Side-chain edits in a minibinder against a sigma-70 ECF-like HTH domain protein

Target, an RNA polymerase sigma-70 ECF-like HTH domain-containing protein from Flavobacteriaceae: MENHFVEALKHNDEQIIKELYDNYRNSFLGFSKKYNIAKADSLDIYQEAFLAMRKHAISGKLLEVNSSFKTYLFGIGKHLIYKKLKEYASKRSYEQVLHKVESDYEEIVIESPDKLTKEQELLRHYFKQLGNSCQQMLTLSFYRGLTNEEIATLEGYENEAVVRSQKSRCLKTLKNLIKNPPK

Starting minibinder, 70 residues: SIIERLRRAYREAKAAGDLEALKRLLKELFHRIYNSDEGSEDEEERVMRDNALLTMVFYVALALQAQQRQ

The two are predicted to dock like this:
């Protein structure tokens, strides 16, 4: 990670901090549009991610990070986007589960079941039979649109090649379920 | 290639908001996966083909879901 950016955050160099904030703000707002997050909410999330970045600089956590400043910042922001989407979905539910809050990463779930084709139902059925790590990997990749590098950062994989290999194994498992359904 | 044809059909159907084309595409993708043969193809080519087909299943299914919600 760029050491001079980390030092600026630690020592409250307001000029460099403003430049860093301004430099990544618009690209983050563009990135967040694909998640259907309102612009005002995306701005709040970006500000929160940047504040967390500064906290991590002060605590020394960024010294352990091998990714770039942008990659780490956007990783925090994506996590906050997921939390926001989960909160929004929960608030729209009329009947919240009183005792259960165990949320997968947002399931690939089609909310209009009466209009689903046979193939959509089959995909939903086999997707739910995947292990939790595969459901999370495929959700992040396809529903959330994260790149392999972004998934590696967010989920703690060593690099994008490890993510690519894991995704390929998840897809193979899904293919096998489609071709050889369990009874 | 068949994968390139399927990707082009996906892009066109999605851009046009063509619900019926997306349904036909998803059905074709499932049929190709279900009837895939492990014949004499190179294993690496099979893995790449299968991953491409399954990746397209997700893209087509999500596009179809988005159109159905409109």
């Amino acid at each position: 990670m760029e050491n001079h950016f980390v030092e600026a955050l630690k020592h409250n160099d307001e000029q460099i901090i403003k430049e860093l904030y301004d430099n990544y703000r618009n690209s983050f707002l563009g990135f967040s549009k694909k998640y259907n997050i309102a612009k005002a909410d995306s701005l709040d999330i970006y500000q929160e991610a940047f504040l967390a970045m500064r906290k991590h600089a002060i605590s020394g956590k960024l010294l352990e990070v091998n990714s770039s400043f942008k990659t780490y910042l956007f990783g925090i922001g994506k996590h906050l986007i997921y939390k926001k989407l989960k909160e929004y979905a929960s608030k729209r539910s009329y009947e919240q589960v009183l005792h259960k809050v165990e949320s997968d990463y947002e399931e690939i779930v089609i909310e209009s079941p009466d209009k689903l084709t046979k193939e959509q139902e089959l995909l939903r059925h086999y997707f739910k039979q995947l292990g939790n790590s595969c459901q999370q990997m495929l959700t992040l990749s396809f529903y959330r649109g994260l790149t392999n590098e972004e998934i590696a950062t967010l989920e703690g994989y060593e690099n994008e090649a490890v993510v690519r290999s894991q995704k390929s194994r998840c897809l193979k498992t899904l293919k096998n379920l489609i071709k050889n359904p369990p009874k | 290639s068949i994968i390139e044809r399927l990707r082009r059909a996906y892009r066109e159907a999605k851009a046009a908001g063509d619900l019926e084309a997306l349904k036909r595409l998803l059905k074709e993708l499932f049929h190709r996966i279900y009837n895939s043969d492990e014949g004499s193809e190179d294993e690496e080519e099979r893995v790449m083909r299968d991953n491409a087909l399954l990746t397209m299943v997700f893209y087509v299914a999500l596009a179809l879901q988005a159109q159905q919600r409109q």

The site is a largely helical surface of the target. Leu122, Leu123, Phe127, Leu138, Phe142, Tyr143, Leu171, Leu174 and Ile178 form a hydrophobic patch, accompanied by the polar Thr117, Glu119, Gln120, Ser168, Lys175 and Lys179. The binder meets it with helices 2 and 3. All structures and effects on binding described here are computed, not measured. Each mutant is made from, and compared with, the working design, the best one so far. Edits always refer to the binder.

The first mutant combines K27R and F30S in helix 2. Lys27 lies against the target's Glu119, and Phe30 against Glu119, Leu122, Leu123 and Ile178. The pair is predicted to be severely damaging. No reliable placement of the binder emerges. Arginine keeps the charge, so losing the aromatic ring is the likelier cause, although the edits are not separated.

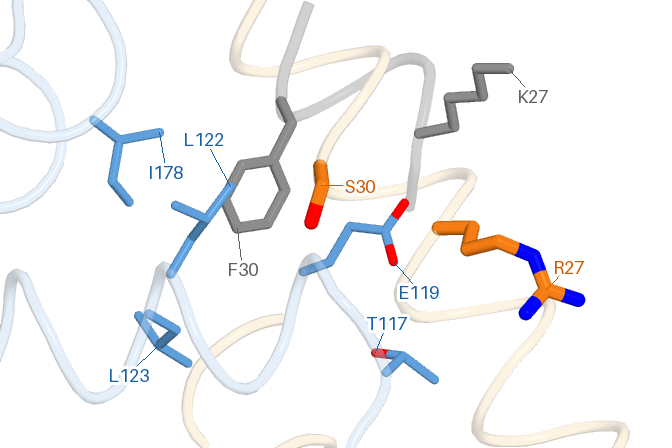
F30S and K27R near target Glu119, Leu122, Leu123 and Ile178, with old side chains gray, new ones orange and target residues blue. Each close-up shows one of several predicted models, with close polar atoms joined by dashes; a bond that most other predictions lack is treated as absent in the text.

F58W changes a helix 3 residue that contacts the target's Leu123, Phe127, Leu138, Phe142 and Leu174. It is predicted to be tolerated, without gain, and the working design stands. Tryptophan keeps those partners and reaches target Ile110, while binder Phe30 loses Leu123. Binder Tyr10 and Lys14 also gain hydrogen bonds to target residues 64–66. The patch appears to have room for a larger ring.

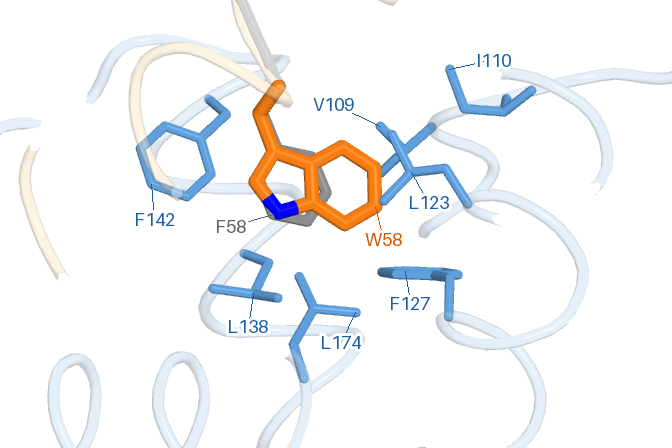
F58W among target Ile110, Leu123, Phe127, Leu138, Phe142 and Leu174, with the old binder laid onto the new pose.

E38W is paired with N51Y. Glu38, in a loop, only grazes the target's Lys175, whereas Asn51 in helix 3 hydrogen-bonds to Ser168 and rests on Leu171. This mutant is expected to be a much weaker binder. Its position on the target is uncertain. Tyrosine may be too bulky for the asparagine's place, but the tryptophan could also contribute.

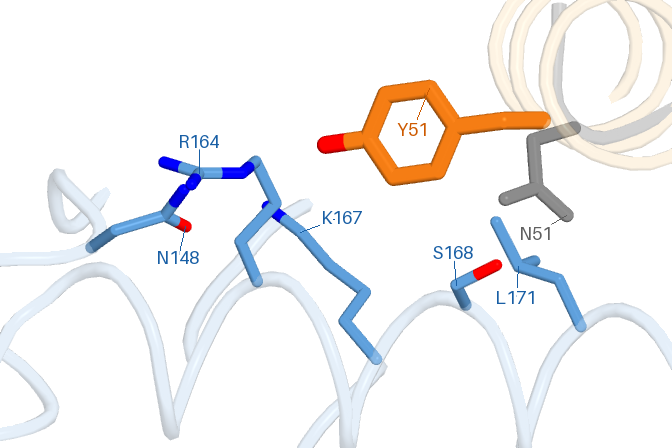
N51Y beside target Ser168 and Leu171.

L54R and L64A both alter helix 3, where Leu54 sits against the target's Leu171, Leu174 and Lys175, and Leu64 against Gln120. Together they are predicted to destabilize the complex greatly. No dependable bound arrangement is found. Arginine would bring a positive charge among leucines and beside a lysine, plausibly a greater cost than shortening residue 64.

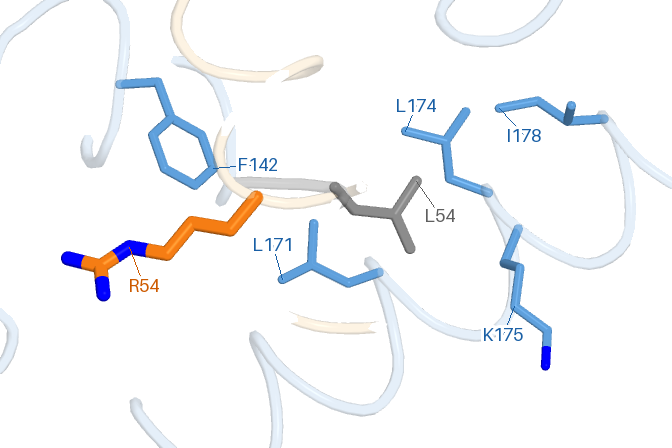
L54R near target Leu171, Leu174 and Lys175, with the mutant laid onto the earlier pose.

F30V revisits the ring that spans the target's Glu119, Leu122, Leu123 and Ile178, while R69I changes a helix 3 residue with no lasting target contact. The mutant is predicted to bind far worse. Val30 retains only Glu119, and Ile69 stays off the target. As with serine, the side chain at 30 is probably too short to reach the hydrophobic patch.

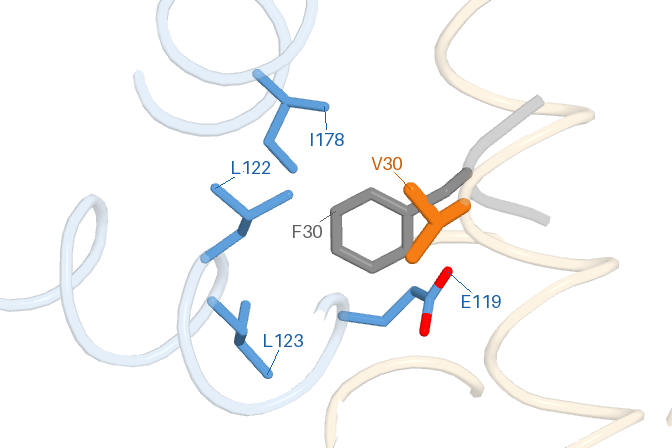
F30V with target Glu119, Leu122, Leu123 and Ile178.

L26Y and Q65Y replace Leu26 of helix 2, which touches the target's Glu119, and Gln65 of helix 3, which brushes Gln120. The prediction is that they are highly damaging. Tyr26 still meets Glu119, Tyr65 has no steady partner, and binder Leu64 loses Gln120. The rings may disturb the fit at this polar edge, though such modest contact changes hardly explain so large an effect.

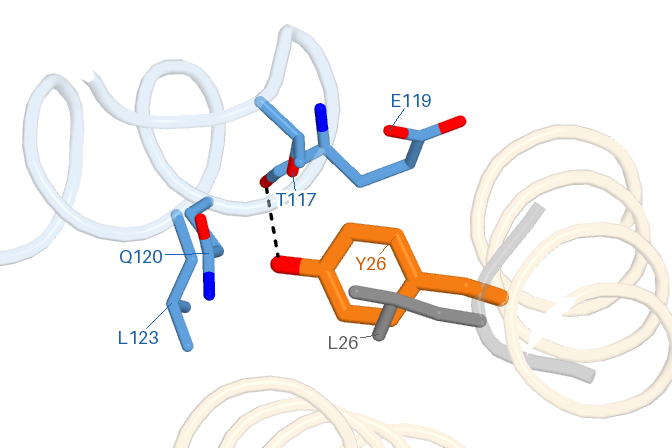
L26Y near target Thr117, Glu119, Gln120 and Leu123.

T55S removes a methyl group from a helix 3 residue lying against the target's Phe142. It is predicted to be advantageous and enters the working design. Ser55 keeps that contact, and binder Lys14 gains hydrogen bonds to target Asn66 and the backbone of Leu63 and Val65. The smaller residue may let the helix settle more comfortably. Similar distant bonds brought F58W no benefit, so the cause remains uncertain.

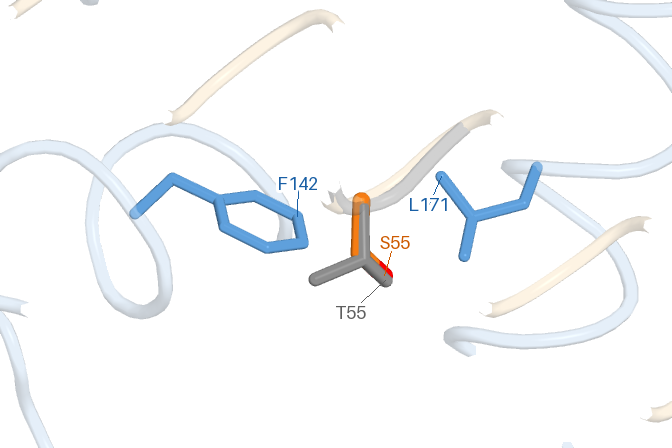
T55S beside target Phe142 and Leu171, with the old binder laid onto the new pose.

L54V shortens the leucine that faces the target's Leu171, Leu174 and Lys175. Predicted binding is essentially unchanged, and the edit is not kept. Valine holds the same partners, and binder Tyr34 comes to rest on target Lys179. A smaller aliphatic group seems sufficient here.

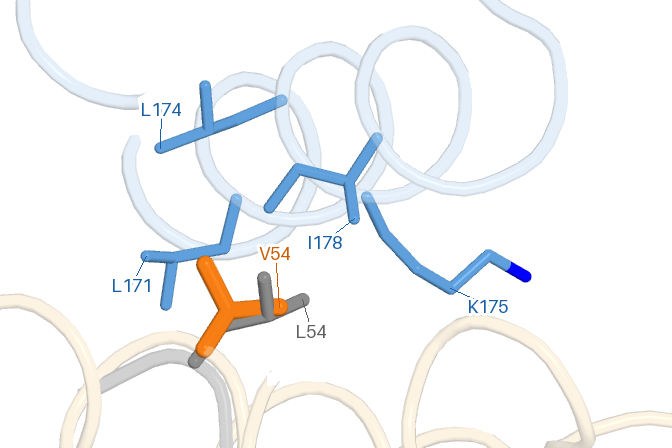
L54V with target Leu171, Leu174, Lys175 and Ile178.

Y34R comes with Q67L. Tyr34 in helix 2 only skims the target's Ile178 and Lys179, and Gln67 in helix 3 has no steady partner. This mutant is expected to be a stronger binder, and both edits join T55S in the working design. Arg34 lies against Ile178 and hydrogen-bonds to its backbone, while Leu67 remains off the target. Binder Lys14 loses its bond to target Leu63, and binder Gln65 loses contacts with Ile110 and Glu111. Arginine's long stem and hydrogen-bonding tip may account for the gain, but neither edit is tested alone.

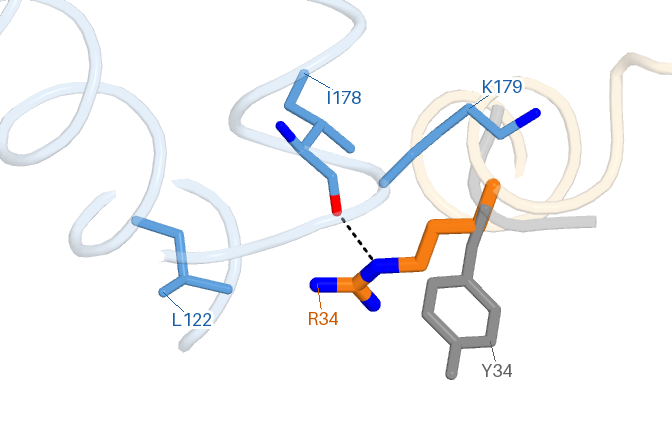
Y34R near target Leu122, Ile178 and Lys179.

A61H enlarges a helix 3 alanine that is only just in contact with the target's Leu123. The mutant is predicted to bind worse. His61 now presses on Leu123, but the binder shifts, its Phe58 loses Leu123, and its Arg46 nears the like-charged target Lys175. The added bulk probably displaces better packing.

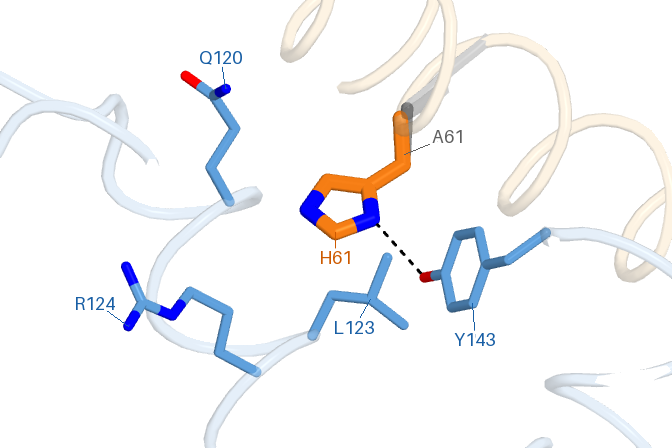
A61H among target Gln120, Leu123, Arg124 and Tyr143.

N51E and Y59Q alter the helix 3 asparagine bonded to the target's Ser168 and the tyrosine resting on Phe142. A strong destabilization of the complex is predicted. Glu51 preserves the hydrogen bond, but Gln59 leaves Phe142 and merely grazes target Glu64 and Asn66. Binder Leu62 loses Phe142 too. Uncovering that ring is a plausible cause, although the new charge at 51 may share the blame.

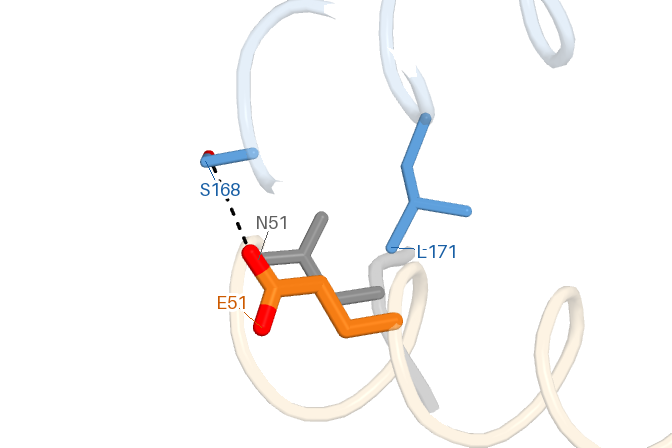
N51E with target Ser168 and Leu171.

F58G is combined with Q68N. In the working design Phe58 touches the target's Leu123, Phe127, Leu138, Phe142, Leu171 and Leu174, and Gln68 in helix 3 hydrogen-bonds to Gln120. The mutant is expected to be a far weaker binder. Gly58 scarcely reaches Phe142, and the shorter Asn68 loses the hydrogen bond. Glycine likely leaves the center of the patch empty and may also loosen the helix.

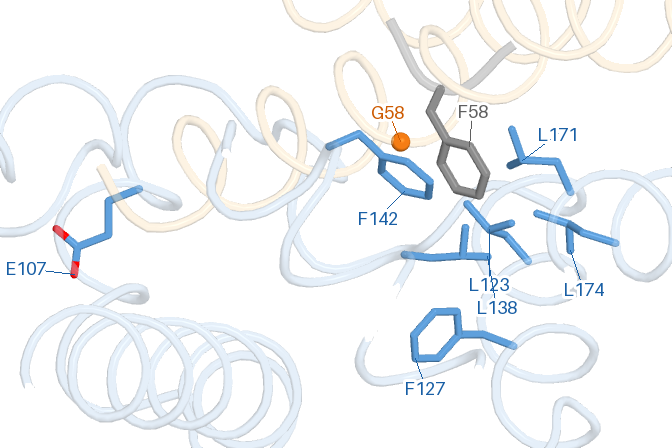
F58G facing target Leu123, Phe127, Leu138, Phe142, Leu171 and Leu174.

D50Y and L54M replace the helix 3 aspartate that forms a salt bridge with the target's Lys175 and the leucine against Leu171, Leu174 and Lys175. These edits are predicted to be damaging. Tyr50 touches Lys175 without pairing with its charge. Met54 keeps the leucine's partners and adds Ile178, while binder Phe58 loses Leu123. The missing salt bridge is a reasonable explanation, though methionine may also perturb the packing.

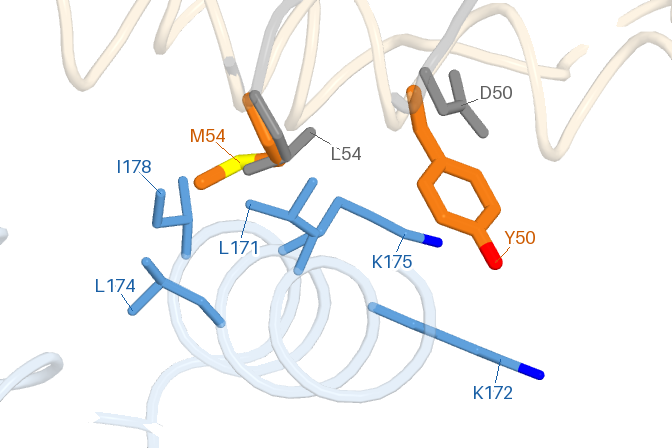
D50Y and L54M near target Leu171, Leu174, Lys175 and Ile178.

N51E returns with Y59D, again changing the residues that meet the target's Ser168 and Phe142, respectively. The mutant is predicted to bind worse. Glu51 keeps its bond to Ser168, Asp59 has no stable partner, and binder Leu62 and Phe58 lose Phe142 and Leu123, respectively. Both polar replacements at 59 thus leave Phe142 less covered, but the contacts do not show why this pair costs less than the one with glutamine.

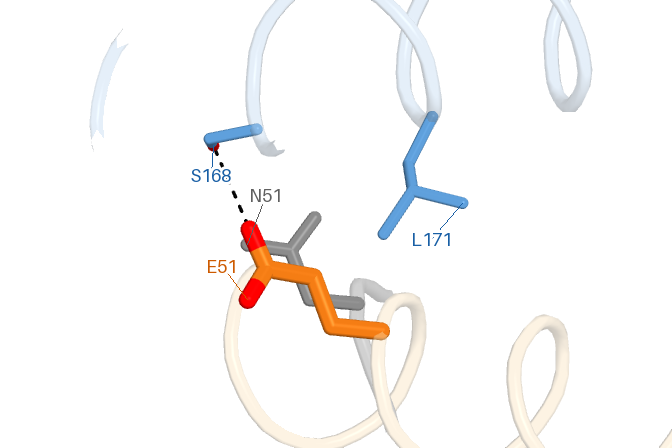
N51E, from the mutant that also carries Y59D, beside target Ser168 and Leu171.

A66E places a charge at a helix 3 position with no persistent target contact. It is predicted to be neutral and is not carried forward. Glu66 also stays clear of the target, presumably facing solvent.

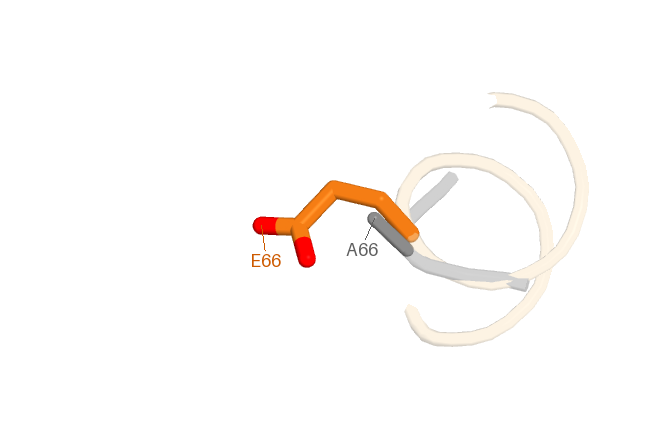
A66E, with no target residue close enough to be drawn.

F58S, on its own, replaces the ring that reaches across the target's hydrophobic patch from Leu123 to Leu174. It is predicted to destabilize the complex severely. Ser58 contacts only Phe142, and binder Arg46 approaches target Lys175. Taken with the tryptophan and glycine mutants, this suggests that the position needs a large nonpolar surface.

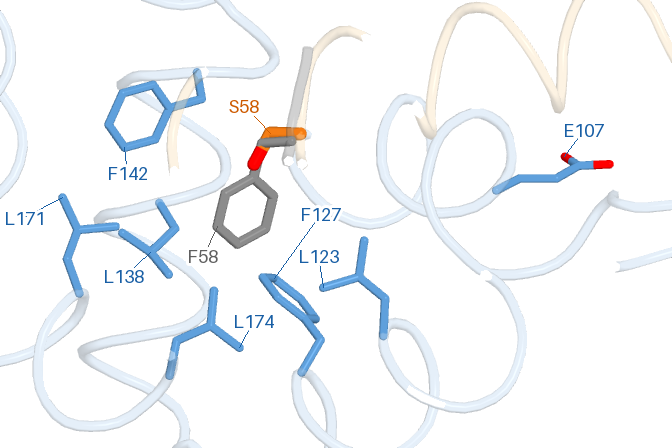
F58S facing target Leu123, Phe127, Leu138, Phe142, Leu171 and Leu174.

K23Y and L54Y change the helix 2 lysine lying on the target's Thr117 and the leucine against Leu171, Leu174 and Lys175. Much worse binding is predicted. Tyr23 keeps Thr117, but Tyr54 loses Leu174. Binder Asp50 no longer packs against Lys175, and binder Arg46 moves toward that positive charge. Tyrosine may be too large for a place that accepts valine, though an effect of K23Y cannot be excluded.

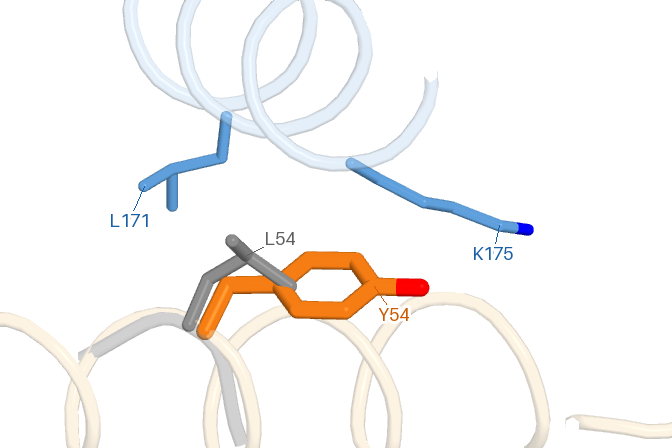
L54Y beside target Leu171 and Lys175, with the old binder laid onto the new pose.

The best design overall carries Y34R, T55S and Q67L. It is predicted to bind better than the starting design, and its interface is modelled with confidence.

Final sequence: SIIERLRRAYREAKAAGDLEALKRLLKELFHRIRNSDEGSEDEEERVMRDNALLSMVFYVALALQALQRQ

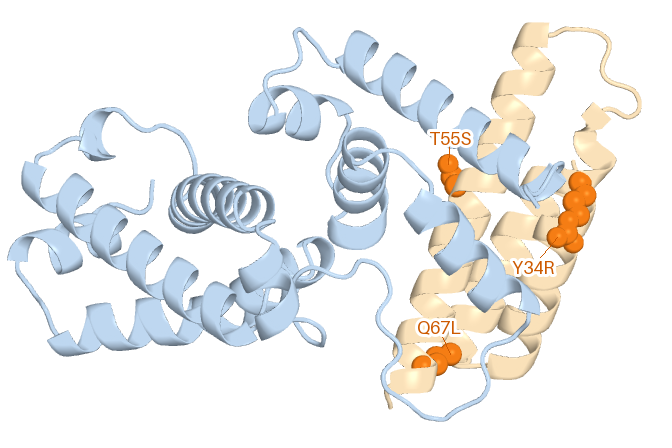
The final complex, with the target pale blue, the binder pale orange and the side chains that differ from the start as orange spheres.

Against this target, the predictions favor a binder that covers the hydrophobic patch with large aromatic side chains: phenylalanine or tryptophan at 58, Phe30 toward the target's Leu122, Leu123 and Ile178, and Tyr59, helped by Leu62, over Phe142. Between these they favor compact residues, with leucine or valine at 54, serine at 55 and alanine at 61. At the rim, the best design pairs Asp50 with target Lys175, Asn51 with Ser168, Gln68 with Gln120, and Arg34 with the backbone of Ile178, although these roles are inferred from paired edits. The predictions argue against small residues at 30 and 58, glutamine or aspartate at 59, arginine or tyrosine at 54, and added bulk at 61, with only the effects at 58 and 61 shown by single edits.